The target is the addiction module toxin RelE: MRYRIKTHQDFDKEFKRLCKKYSSLKADLSALGKSLSENPDQGTSLGKGVRKVRMAIASKGKGKSHGARVITYTEAIVCADNEGTVILLTIYDKADRDSISAAEIDELLRSLRWEL

The starting binder was an antibody Fv: VH: EVQLVQSGAEVKKPGESLKISCKGSGYTFTNYYYGWVRQMPGKGLEWMGIINPKLDSTRYSPSFQGQVTISADKSITTAYLQWSSLKASDTAMYYCARGRGYSSNGMGHWGQGTLVTVSS VL: DIVMTQTPLSSPVTLGQPASISCRSSQSLVSTMGDTYLYWLQQRPGQPPRLLIYEVSNRASGVPDRFSGSGAGTDFTLKISRVEAEDVGVYYCMQSVQGPPTFGGGTKVEIK

Structure prediction before any mutation:
Amino acid sequence: MRYRIKTHQDFDKEFKRLCKKYSSLKADLSALGKSLSENPDQGTSLGKGVRKVRMAIASKGKGKSHGARVITYTEAIVCADNEGTVILLTIYDKADRDSISAAEIDELLRSLRWEL
Amino acid sequence: EVQLVQSGAEVKKPGESLKISCKGSGYTFTNYYYGWVRQMPGKGLEWMGIINPKLDSTRYSPSFQGQVTISADKSITTAYLQWSSLKASDTAMYYCARGRGYSSNGMGHWGQGTLVTVSS
Amino acid sequence: DIVMTQTPLSSPVTLGQPASISCRSSQSLVSTMGDTYLYWLQQRPGQPPRLLIYEVSNRASGVPDRFSGSGAGTDFTLKISRVEAEDVGVYYCMQSVQGPPTFGGGTKVEIK
Repeated sequence: MRYRIKTHQDFDKEFKRLCKKYSSLKADLSALGKSLSENPDQGTSLGKGVRKVRMAIASKGKGKSHGARVITYTEAIVCADNEGTVILLTIYDKADRDSISAAEIDELLRSLRWEL
Repeated sequence: EVQLVQSGAEVKKPGESLKISCKGSGYTFTNYYYGWVRQMPGKGLEWMGIINPKLDSTRYSPSFQGQVTISADKSITTAYLQWSSLKASDTAMYYCARGRGYSSNGMGHWGQGTLVTVSS
Repeated sequence: DIVMTQTPLSSPVTLGQPASISCRSSQSLVSTMGDTYLYWLQQRPGQPPRLLIYEVSNRASGVPDRFSGSGAGTDFTLKISRVEAEDVGVYYCMQSVQGPPTFGGGTKVEIK
């Protein structure tokens, strides 16, 4: 089973901002996307199907622990369609913040409902 | 077979309340989002809002925020659209549609529509 | 909100002849992962809308191959290669790259 990787509007905004700072970021995301497509259960569970996944920023020259955090949401697999989807809700640079709050996660999930 | 069956046509007066329904069957109800779309007579389609029954969360288009309430009852696999006080301008056809959020199919399944007529 | 502009407003067509409908968006509909969230809906007279084309060019189940979608970025086209009587109705483009989802104003296809 391979999962389709899609992005939330908030992820797009934050990713665009970080791309101005880190020249490798598009390639870094492509690599993470391939990995998540094959294994969506990566990272730390935050509940409600939401996970925090570490992503290295190659142009930063450091490991995953000093890179970015990607907050993901996995939709349930629909047996009739045999399709799974992982949605990248947001991204942040570990240097800028350590964690994401439950309230922020709830807002991201609430804005997910705008997009059918 | 996947079905979205909406409640029947309504004839109402201004100021009255109304709750219309959209019952889903033939699939797991909570795996999908449910949107409501308004079509005024002779006009195009307008997105009103959506609900995610799994998370019991709703989102409204700005022009409909505070105008309607969208809800769902998972136990009877039904989504709802309701007004506390109808206006003549609420006269329209109302459709429910099922989607998977960021699903590639978008709004692939629609109910038959509920005609709401509001006149004095 | 992303504005979706359809042309023409009305497209009278002789049976068996082609029809072409344009949809232009005020912003790119391309996601960060490269997907384009542009959809076409068909609404026959007296019927609910039905999904016709998803993600620019993919036909929904049961949609005949005389329907094709194309385009990129902000410019999209729906073509019907040979219009049949059952194709009469109103066609809408829709974006779902940004909430709220928004529809074009519609294009009425009718037999002249």

In the starting model, the light chain lay against a target strand carrying Arg4, Ile5, Lys6 and Thr7, and against the helix bearing Asp12 and Phe15. The heavy chain gathered mainly around the target's C-terminal tail, especially Trp114. Numbering is sequential along each chain. All structures and outcomes here are computed predictions, and none has been checked by experiment.

## Variant 1: heavy 100, light 32

The short version for lysine in place of both heavy Arg100 and light Thr32: likely much worse binding. Arg100 had only grazed target Glu75 and Glu83, whereas Thr32 had hydrogen-bonded to target Asp12 and rested against Phe15. A long, charged side chain may fit poorly against that helix, but the variant could not be placed reliably, and either mutation could be responsible.

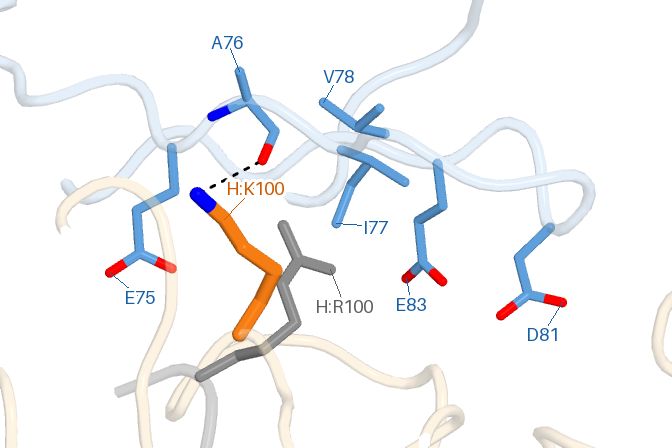
Lysine (orange) in place of heavy Arg100 (gray), with target residues including Glu75, Asp81 and Glu83 in blue. In every panel, a dashed line is a polar contact in that particular model; the description keeps to bonds found in a majority of the models.

## Variant 2: heavy 100 and 106

Isoleucine in place of heavy Arg100 and proline in place of heavy Gly106, built into the starting design, gave a weaker predicted binder. Both original residues were peripheral, with Gly106 just brushing target Leu116. No dependable pose emerged, so I can only suggest that the mutations disturbed the shape of CDR-H3.

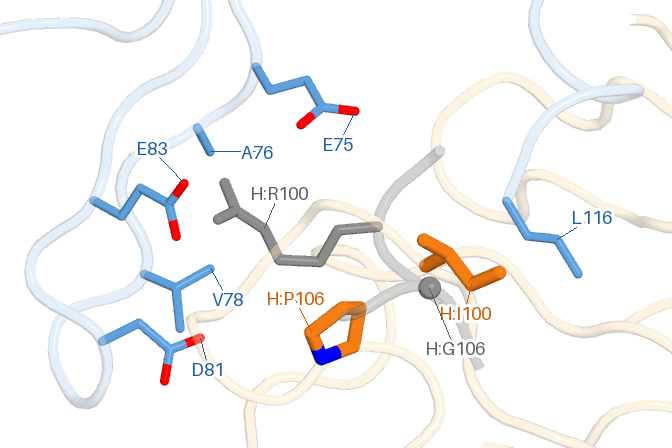
Isoleucine in place of heavy Arg100 and proline in place of heavy Gly106, laid onto the earlier pose beside target Glu75, Glu83 and Leu116.

## Variant 3: light 37 and 55

Given glutamine in place of light Tyr37 and tyrosine in place of light Glu55, binding was expected to fall far short of the starting design's. Glu55 had formed salt bridges with target Arg4 and Lys6, while Tyr37 lay against Lys6. The new arrangement was uncertain, but taking an acid and a supporting ring away from this basic patch is a plausible cause.

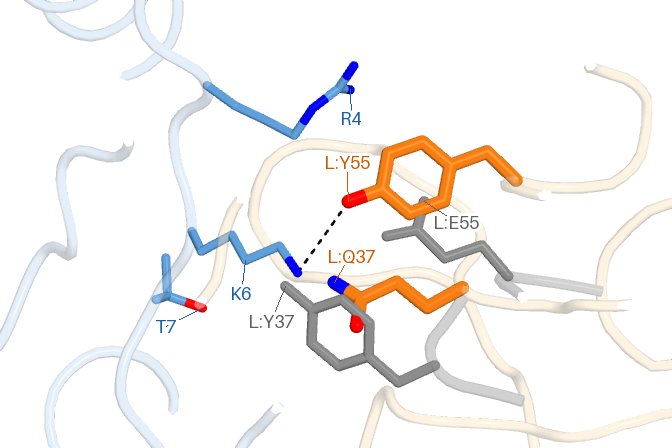
Tyrosine in place of light Glu55 and glutamine in place of light Tyr37, with target Arg4, Lys6 and Thr7.

## Variant 4: light 32 and 33

Introducing serine in place of light Thr32 and asparagine in place of light Met33 sharply lowered predicted affinity. Met33 had nestled among target Ile5, Thr7 and Leu29, beside Thr32 on Phe15. Serine lacks threonine's methyl group and asparagine is short and polar, so hydrophobic contact was probably lost, though no trustworthy structure confirmed it.

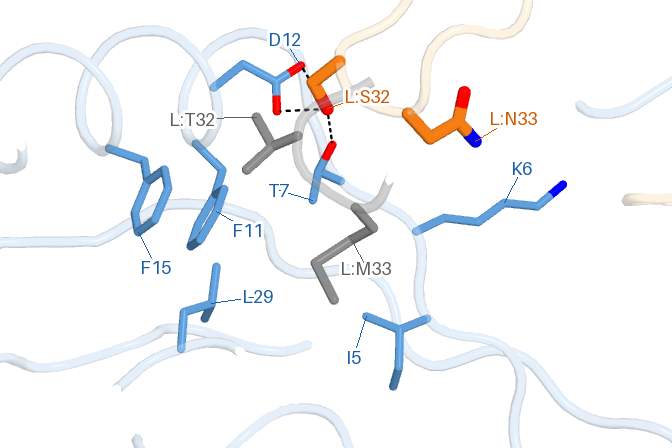
Serine in place of light Thr32 and asparagine in place of light Met33, with target Ile5, Asp12, Phe15 and Leu29.

## Variant 5: heavy 32, light 32

For threonine in place of heavy Tyr32 and asparagine in place of light Thr32, the forecast was much worse binding. The tyrosine had scarcely reached target Val78, so I would suspect the light-chain mutation, which replaced the partner of target Asp12 and Phe15. The pose was unresolved, however, and the pairing leaves the cause open.

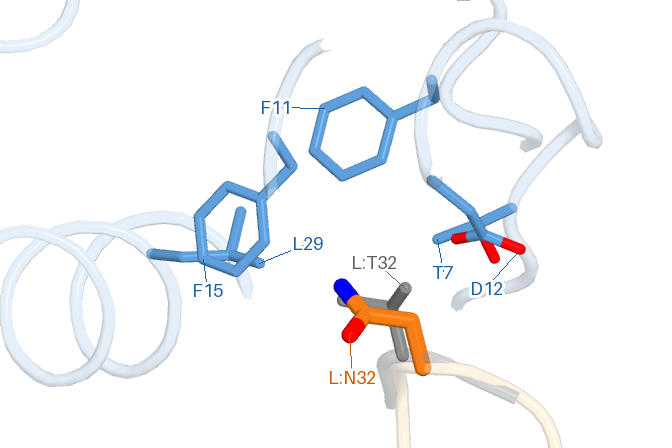
Asparagine in place of light Thr32, with target Phe11, Asp12 and Phe15.

## Variant 6: heavy 102

A variant with leucine in place of heavy Tyr102, again built from the starting design, was the weaker binder in the model. Tyr102 had contacted target Lys6, Ile87, Leu112 and Glu115, hydrogen-bonding to Glu115 and, through its backbone, to Lys6. Leucine could not be positioned with confidence, but the result suggests that hydrophobicity alone did not replace the ring and its hydroxyl.

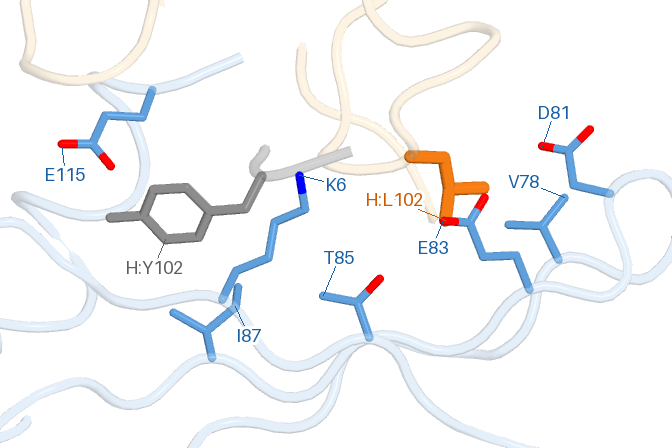
Leucine in place of heavy Tyr102, laid onto the earlier pose with target Lys6, Ile87 and Glu115.

## Variant 7: heavy 52, light 97

With tyrosine in place of heavy Asn52 and isoleucine in place of light Val97, the variant was expected to surpass the starting design, and it became the working design. Heavy 52 made no persistent target contact before or after. Val97 had skimmed target Gln9 and Glu115, whereas Ile97 hydrogen-bonded through its backbone to target Arg113. Such a bond does not require isoleucine, so the tail may have settled differently, and neither mutation can claim the gain alone.

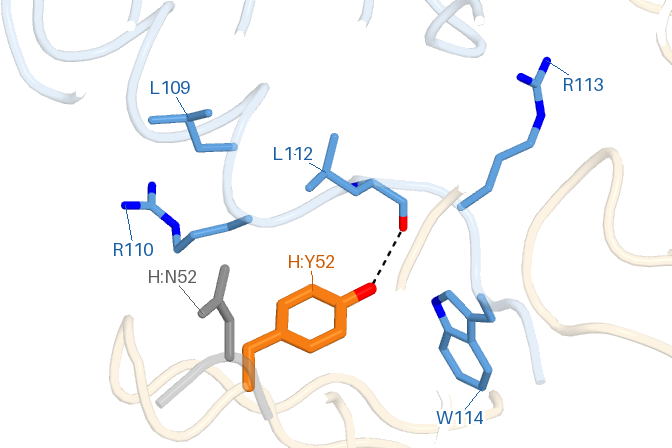
Tyrosine in place of heavy Asn52, with target Leu109, Arg113 and Trp114.

## Variant 8: heavy 104, light 31

Putting aspartate in place of heavy Ser104 and asparagine in place of light Ser31 greatly reduced computed affinity relative to the working design. Ser104 had hydrogen-bonded to target Arg4, and Ser31 had lightly touched target Thr7 and Arg113. An acid near Arg4 looks attractive on paper, but the variant had no reliable pose and the contacts do not explain the loss.

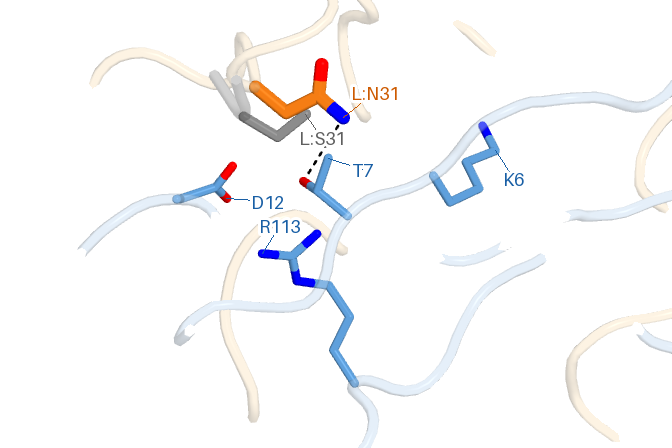
Asparagine in place of light Ser31, with target Thr7, Asp12 and Arg113.

## Variant 9: heavy 107, light 35

The short version for asparagine in place of heavy Met107 and tyrosine in place of light Asp35: likely better binding. Both joined the working design. Light 35 exchanged a salt bridge with target Arg4 for packing against Arg4 and Lys6, whose long aliphatic stems can support an aromatic ring. Asn107 just reached target Asp81, where methionine had made no lasting contact.

Elsewhere, heavy Tyr33 gained a hydrogen bond to the backbone of target Glu115, and light Leu51 met target Leu116. The benefit may therefore have been spread across the interface.

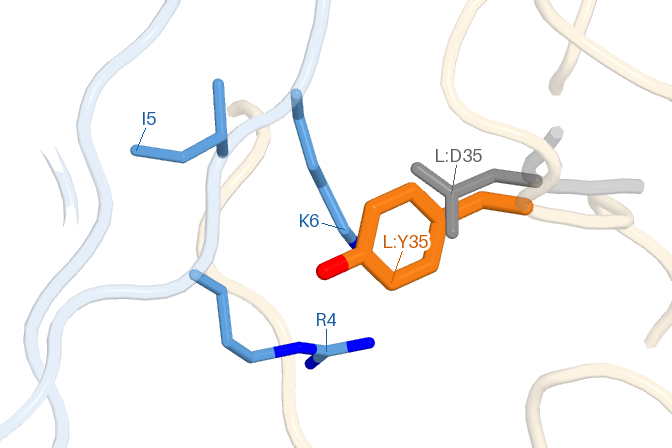
Tyrosine in place of light Asp35, with target Arg4, Ile5 and Lys6.

## Variant 10: heavy 104

Built from that working design, the variant with tyrosine in place of heavy Ser104 was predicted to be about as strong, and was not kept. Ser104, by now hydrogen-bonded to the backbone of target Leu116, gave way to a ring lying against target Glu83. Heavy Gly101 gained a backbone hydrogen bond with target Glu115 while heavy Tyr33 lost its own bond there, and nearby packing shifted too. The gains and losses apparently cancelled.

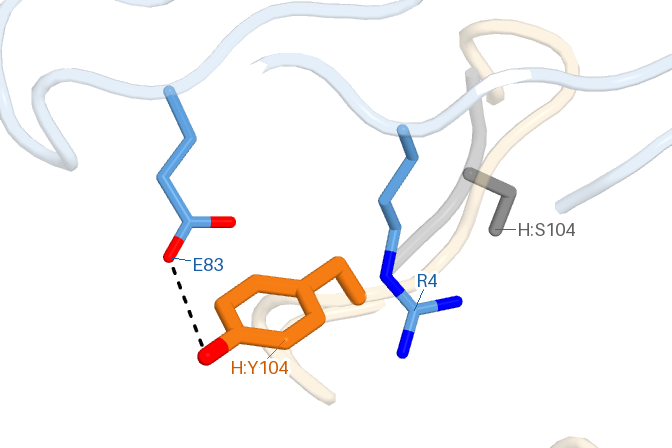
Tyrosine in place of heavy Ser104, with target Arg4 and Glu83 and the old binder laid onto the new pose.

## Variant 11: heavy 57 and 108

Given tyrosine in place of both heavy Ser57 and heavy Gly108, the variant was expected to bind far less well than the working design. Ser57 had sat against target Arg110 and hydrogen-bonded to its backbone, while Gly108 lay at the edge of target Leu116. Large rings may have crowded either spot, although the complex was too uncertain to show this.

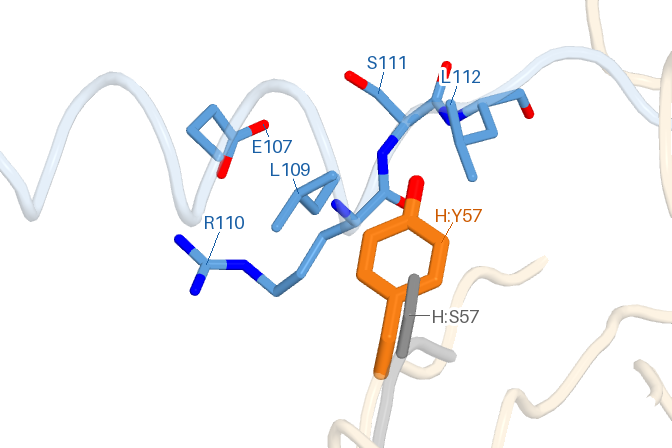
Tyrosine in place of heavy Ser57, laid onto the earlier pose with target Leu109, Arg110 and Ser111.

## Variant 12: light 32

Introducing valine in place of light Thr32 raised predicted affinity, and the mutation was carried forward. Threonine had contacted target Phe11 and Phe15 and hydrogen-bonded to Asp12. Valine bonded to Asp12 through its backbone and fitted against Asp12, Phe15 and Lys16. Exchanging a hydroxyl for a methyl at nearly constant size probably suited this partly nonpolar helix face. The gain came even though heavy Tyr33 lost its hydrogen bond to the backbone of target Glu115.

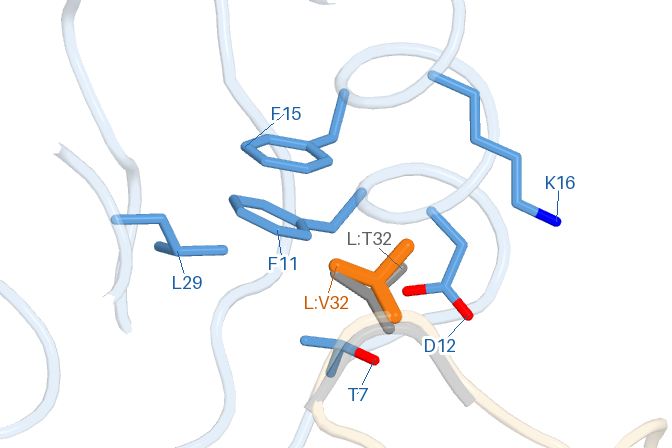
Valine in place of light Thr32, with target Asp12, Phe15 and Lys16.

## Variant 13: heavy 99, light 32

For leucine in place of heavy Gly99 and serine in place of light Val32, the prediction was worse binding. Leu99 turned glancing contacts with target Trp114, Glu115 and Leu116 into real packing. Ser32 added a side-chain hydrogen bond to target Asp12 but no longer reached Lys16, and light Tyr35 came off target Arg4. Lost light-chain packing may have outweighed the additions, though leucine could have carried its own cost.

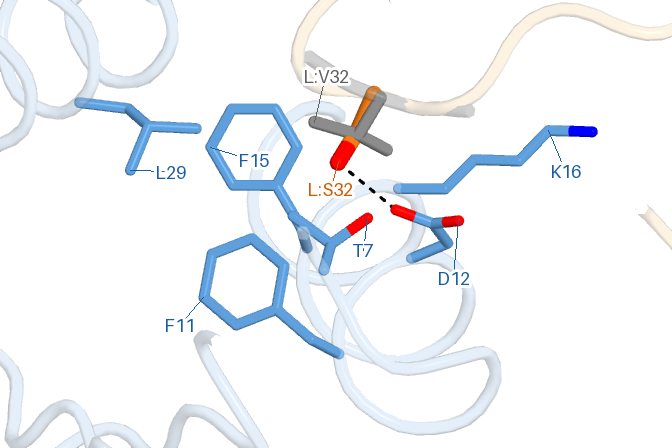
Serine in place of light Val32, with target Asp12, Phe15 and Lys16.

## Variant 14: heavy 101, light 97

The variant with proline in place of heavy Gly101 and valine in place of light Ile97 was modelled as about equal to the working design, which stayed unchanged. Gly101 had hardly met target Glu115, whereas proline leaned on target Leu112, and neighbouring heavy Tyr102 gained contacts with target Lys6 and Arg113. Val97 kept the backbone hydrogen bond to Arg113, so that bond did not depend on isoleucine here.

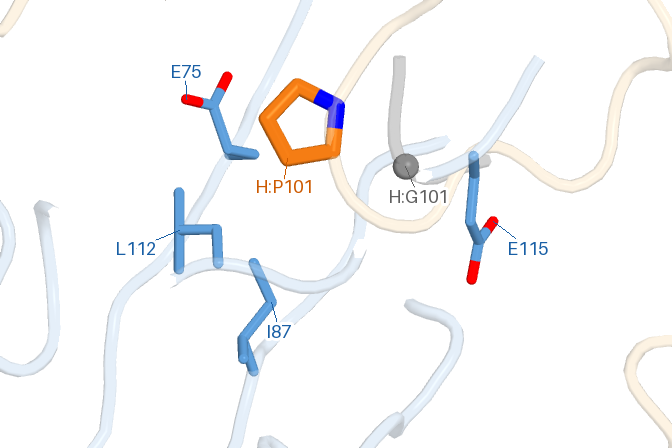
Proline in place of heavy Gly101, with target Ile87, Leu112 and Glu115.

## Variant 15: light 33 and 37

With phenylalanine in place of light Met33 and histidine in place of light Tyr37, expected binding fell far below the working design's. Phe33 retained methionine's contacts with target Ile5, Thr7 and Leu29 and added Gly33 and Leu88. His37 hydrogen-bonded to target Glu115 but gave up tyrosine's packing against Arg113 and Glu115, and light Val32 lost target Lys16. The rigid phenyl ring may have displaced CDR-L1, or the tyrosine may have been missed.

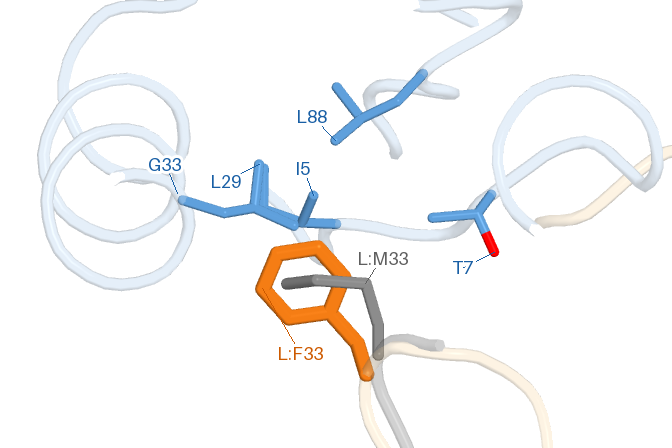
Phenylalanine in place of light Met33, with target Ile5, Thr7, Leu29 and Leu88.

## Variant 16: heavy 50

Introducing valine in place of heavy Ile50 left predicted affinity essentially unchanged, and isoleucine stayed. Both side chains rested against target Trp114, which also picked up light Met94 in the variant. With several residues surrounding that indole, the loss of one carbon was apparently tolerable.

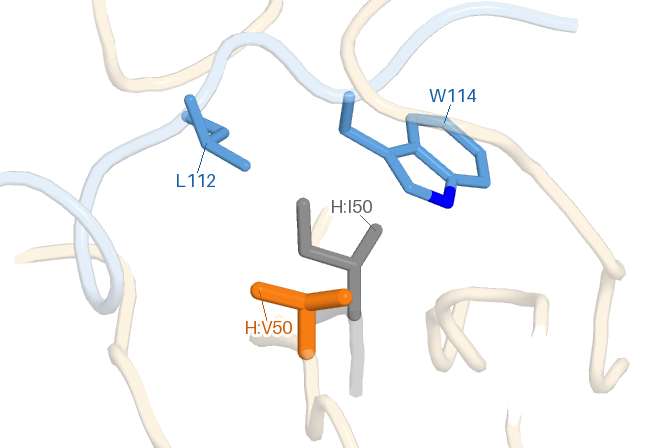
Valine in place of heavy Ile50, with target Leu112 and Trp114.

## Variant 17: heavy 105, light 32

The short version for threonine in place of heavy Asn105 and isoleucine in place of light Val32: likely worse binding. Asn105 had no stable target partner, and threonine only brushed target Asp81 and Glu83. Ile32 still contacted target Asp12, Phe15 and Lys16 but lost the backbone hydrogen bond to Asp12. Its extra bulk perhaps held the loop off the helix, although Thr105 may also have contributed.

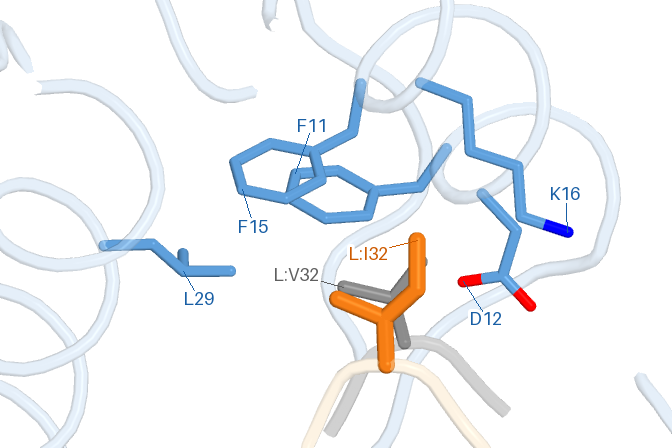
Isoleucine in place of light Val32, with target Asp12, Phe15 and Lys16.

## The resulting design

The best design overall was variant 12: VH: EVQLVQSGAEVKKPGESLKISCKGSGYTFTNYYYGWVRQMPGKGLEWMGIIYPKLDSTRYSPSFQGQVTISADKSITTAYLQWSSLKASDTAMYYCARGRGYSSNGNGHWGQGTLVTVSS VL: DIVMTQTPLSSPVTLGQPASISCRSSQSLVSVMGYTYLYWLQQRPGQPPRLLIYEVSNRASGVPDRFSGSGAGTDFTLKISRVEAEDVGVYYCMQSIQGPPTFGGGTKVEIK

It carried heavy Tyr52 and Asn107 with light Val32, Tyr35 and Ile97. Its interface was modelled with confidence, and it was predicted to bind far better than the starting Fv.

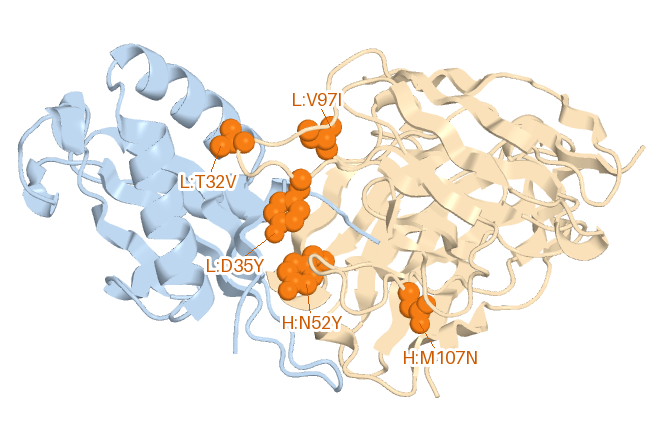
The whole final complex, with the target pale blue, the binder pale orange and the side chains that differ from the start as orange spheres.

## What this target wants

Against the target's helix and strand, the predictions favored a closely fitted CDR-L1. Valine at light 32 was the only improvement isolated to one mutation, suggesting a small, branched, nonpolar side chain beside target Phe15. Variants with lysine, asparagine, serine or isoleucine there all fared worse, though each carried a second mutation. The favored design also kept flexible light Met33 against target Ile5 and Leu29, and met target Arg4 and Lys6 with an acid, light Glu55, and a ring, light Tyr35.

At the tail, the models favored a hydrophobic enclosure for target Trp114, built from heavy Tyr33, Trp47 and Ile50 (or valine) and light Pro101. Hydrogen bonds involving backbone atoms linked light Ile97, light Ser96 and heavy Arg100 to target Arg113, Trp114 and Glu115 respectively. Light Tyr37 lay alongside, and light Leu51 and Met94 covered target Leu116.

The predictions argued against leucine at heavy 102 and, on paired evidence only, against replacing light Met33, Tyr37 or Glu55, disturbing heavy Arg100, or putting large rings at heavy 57 and 108. Added contacts alone were a poor guide: the models appeared to favor side chains that fitted while leaving the neighbouring packing intact.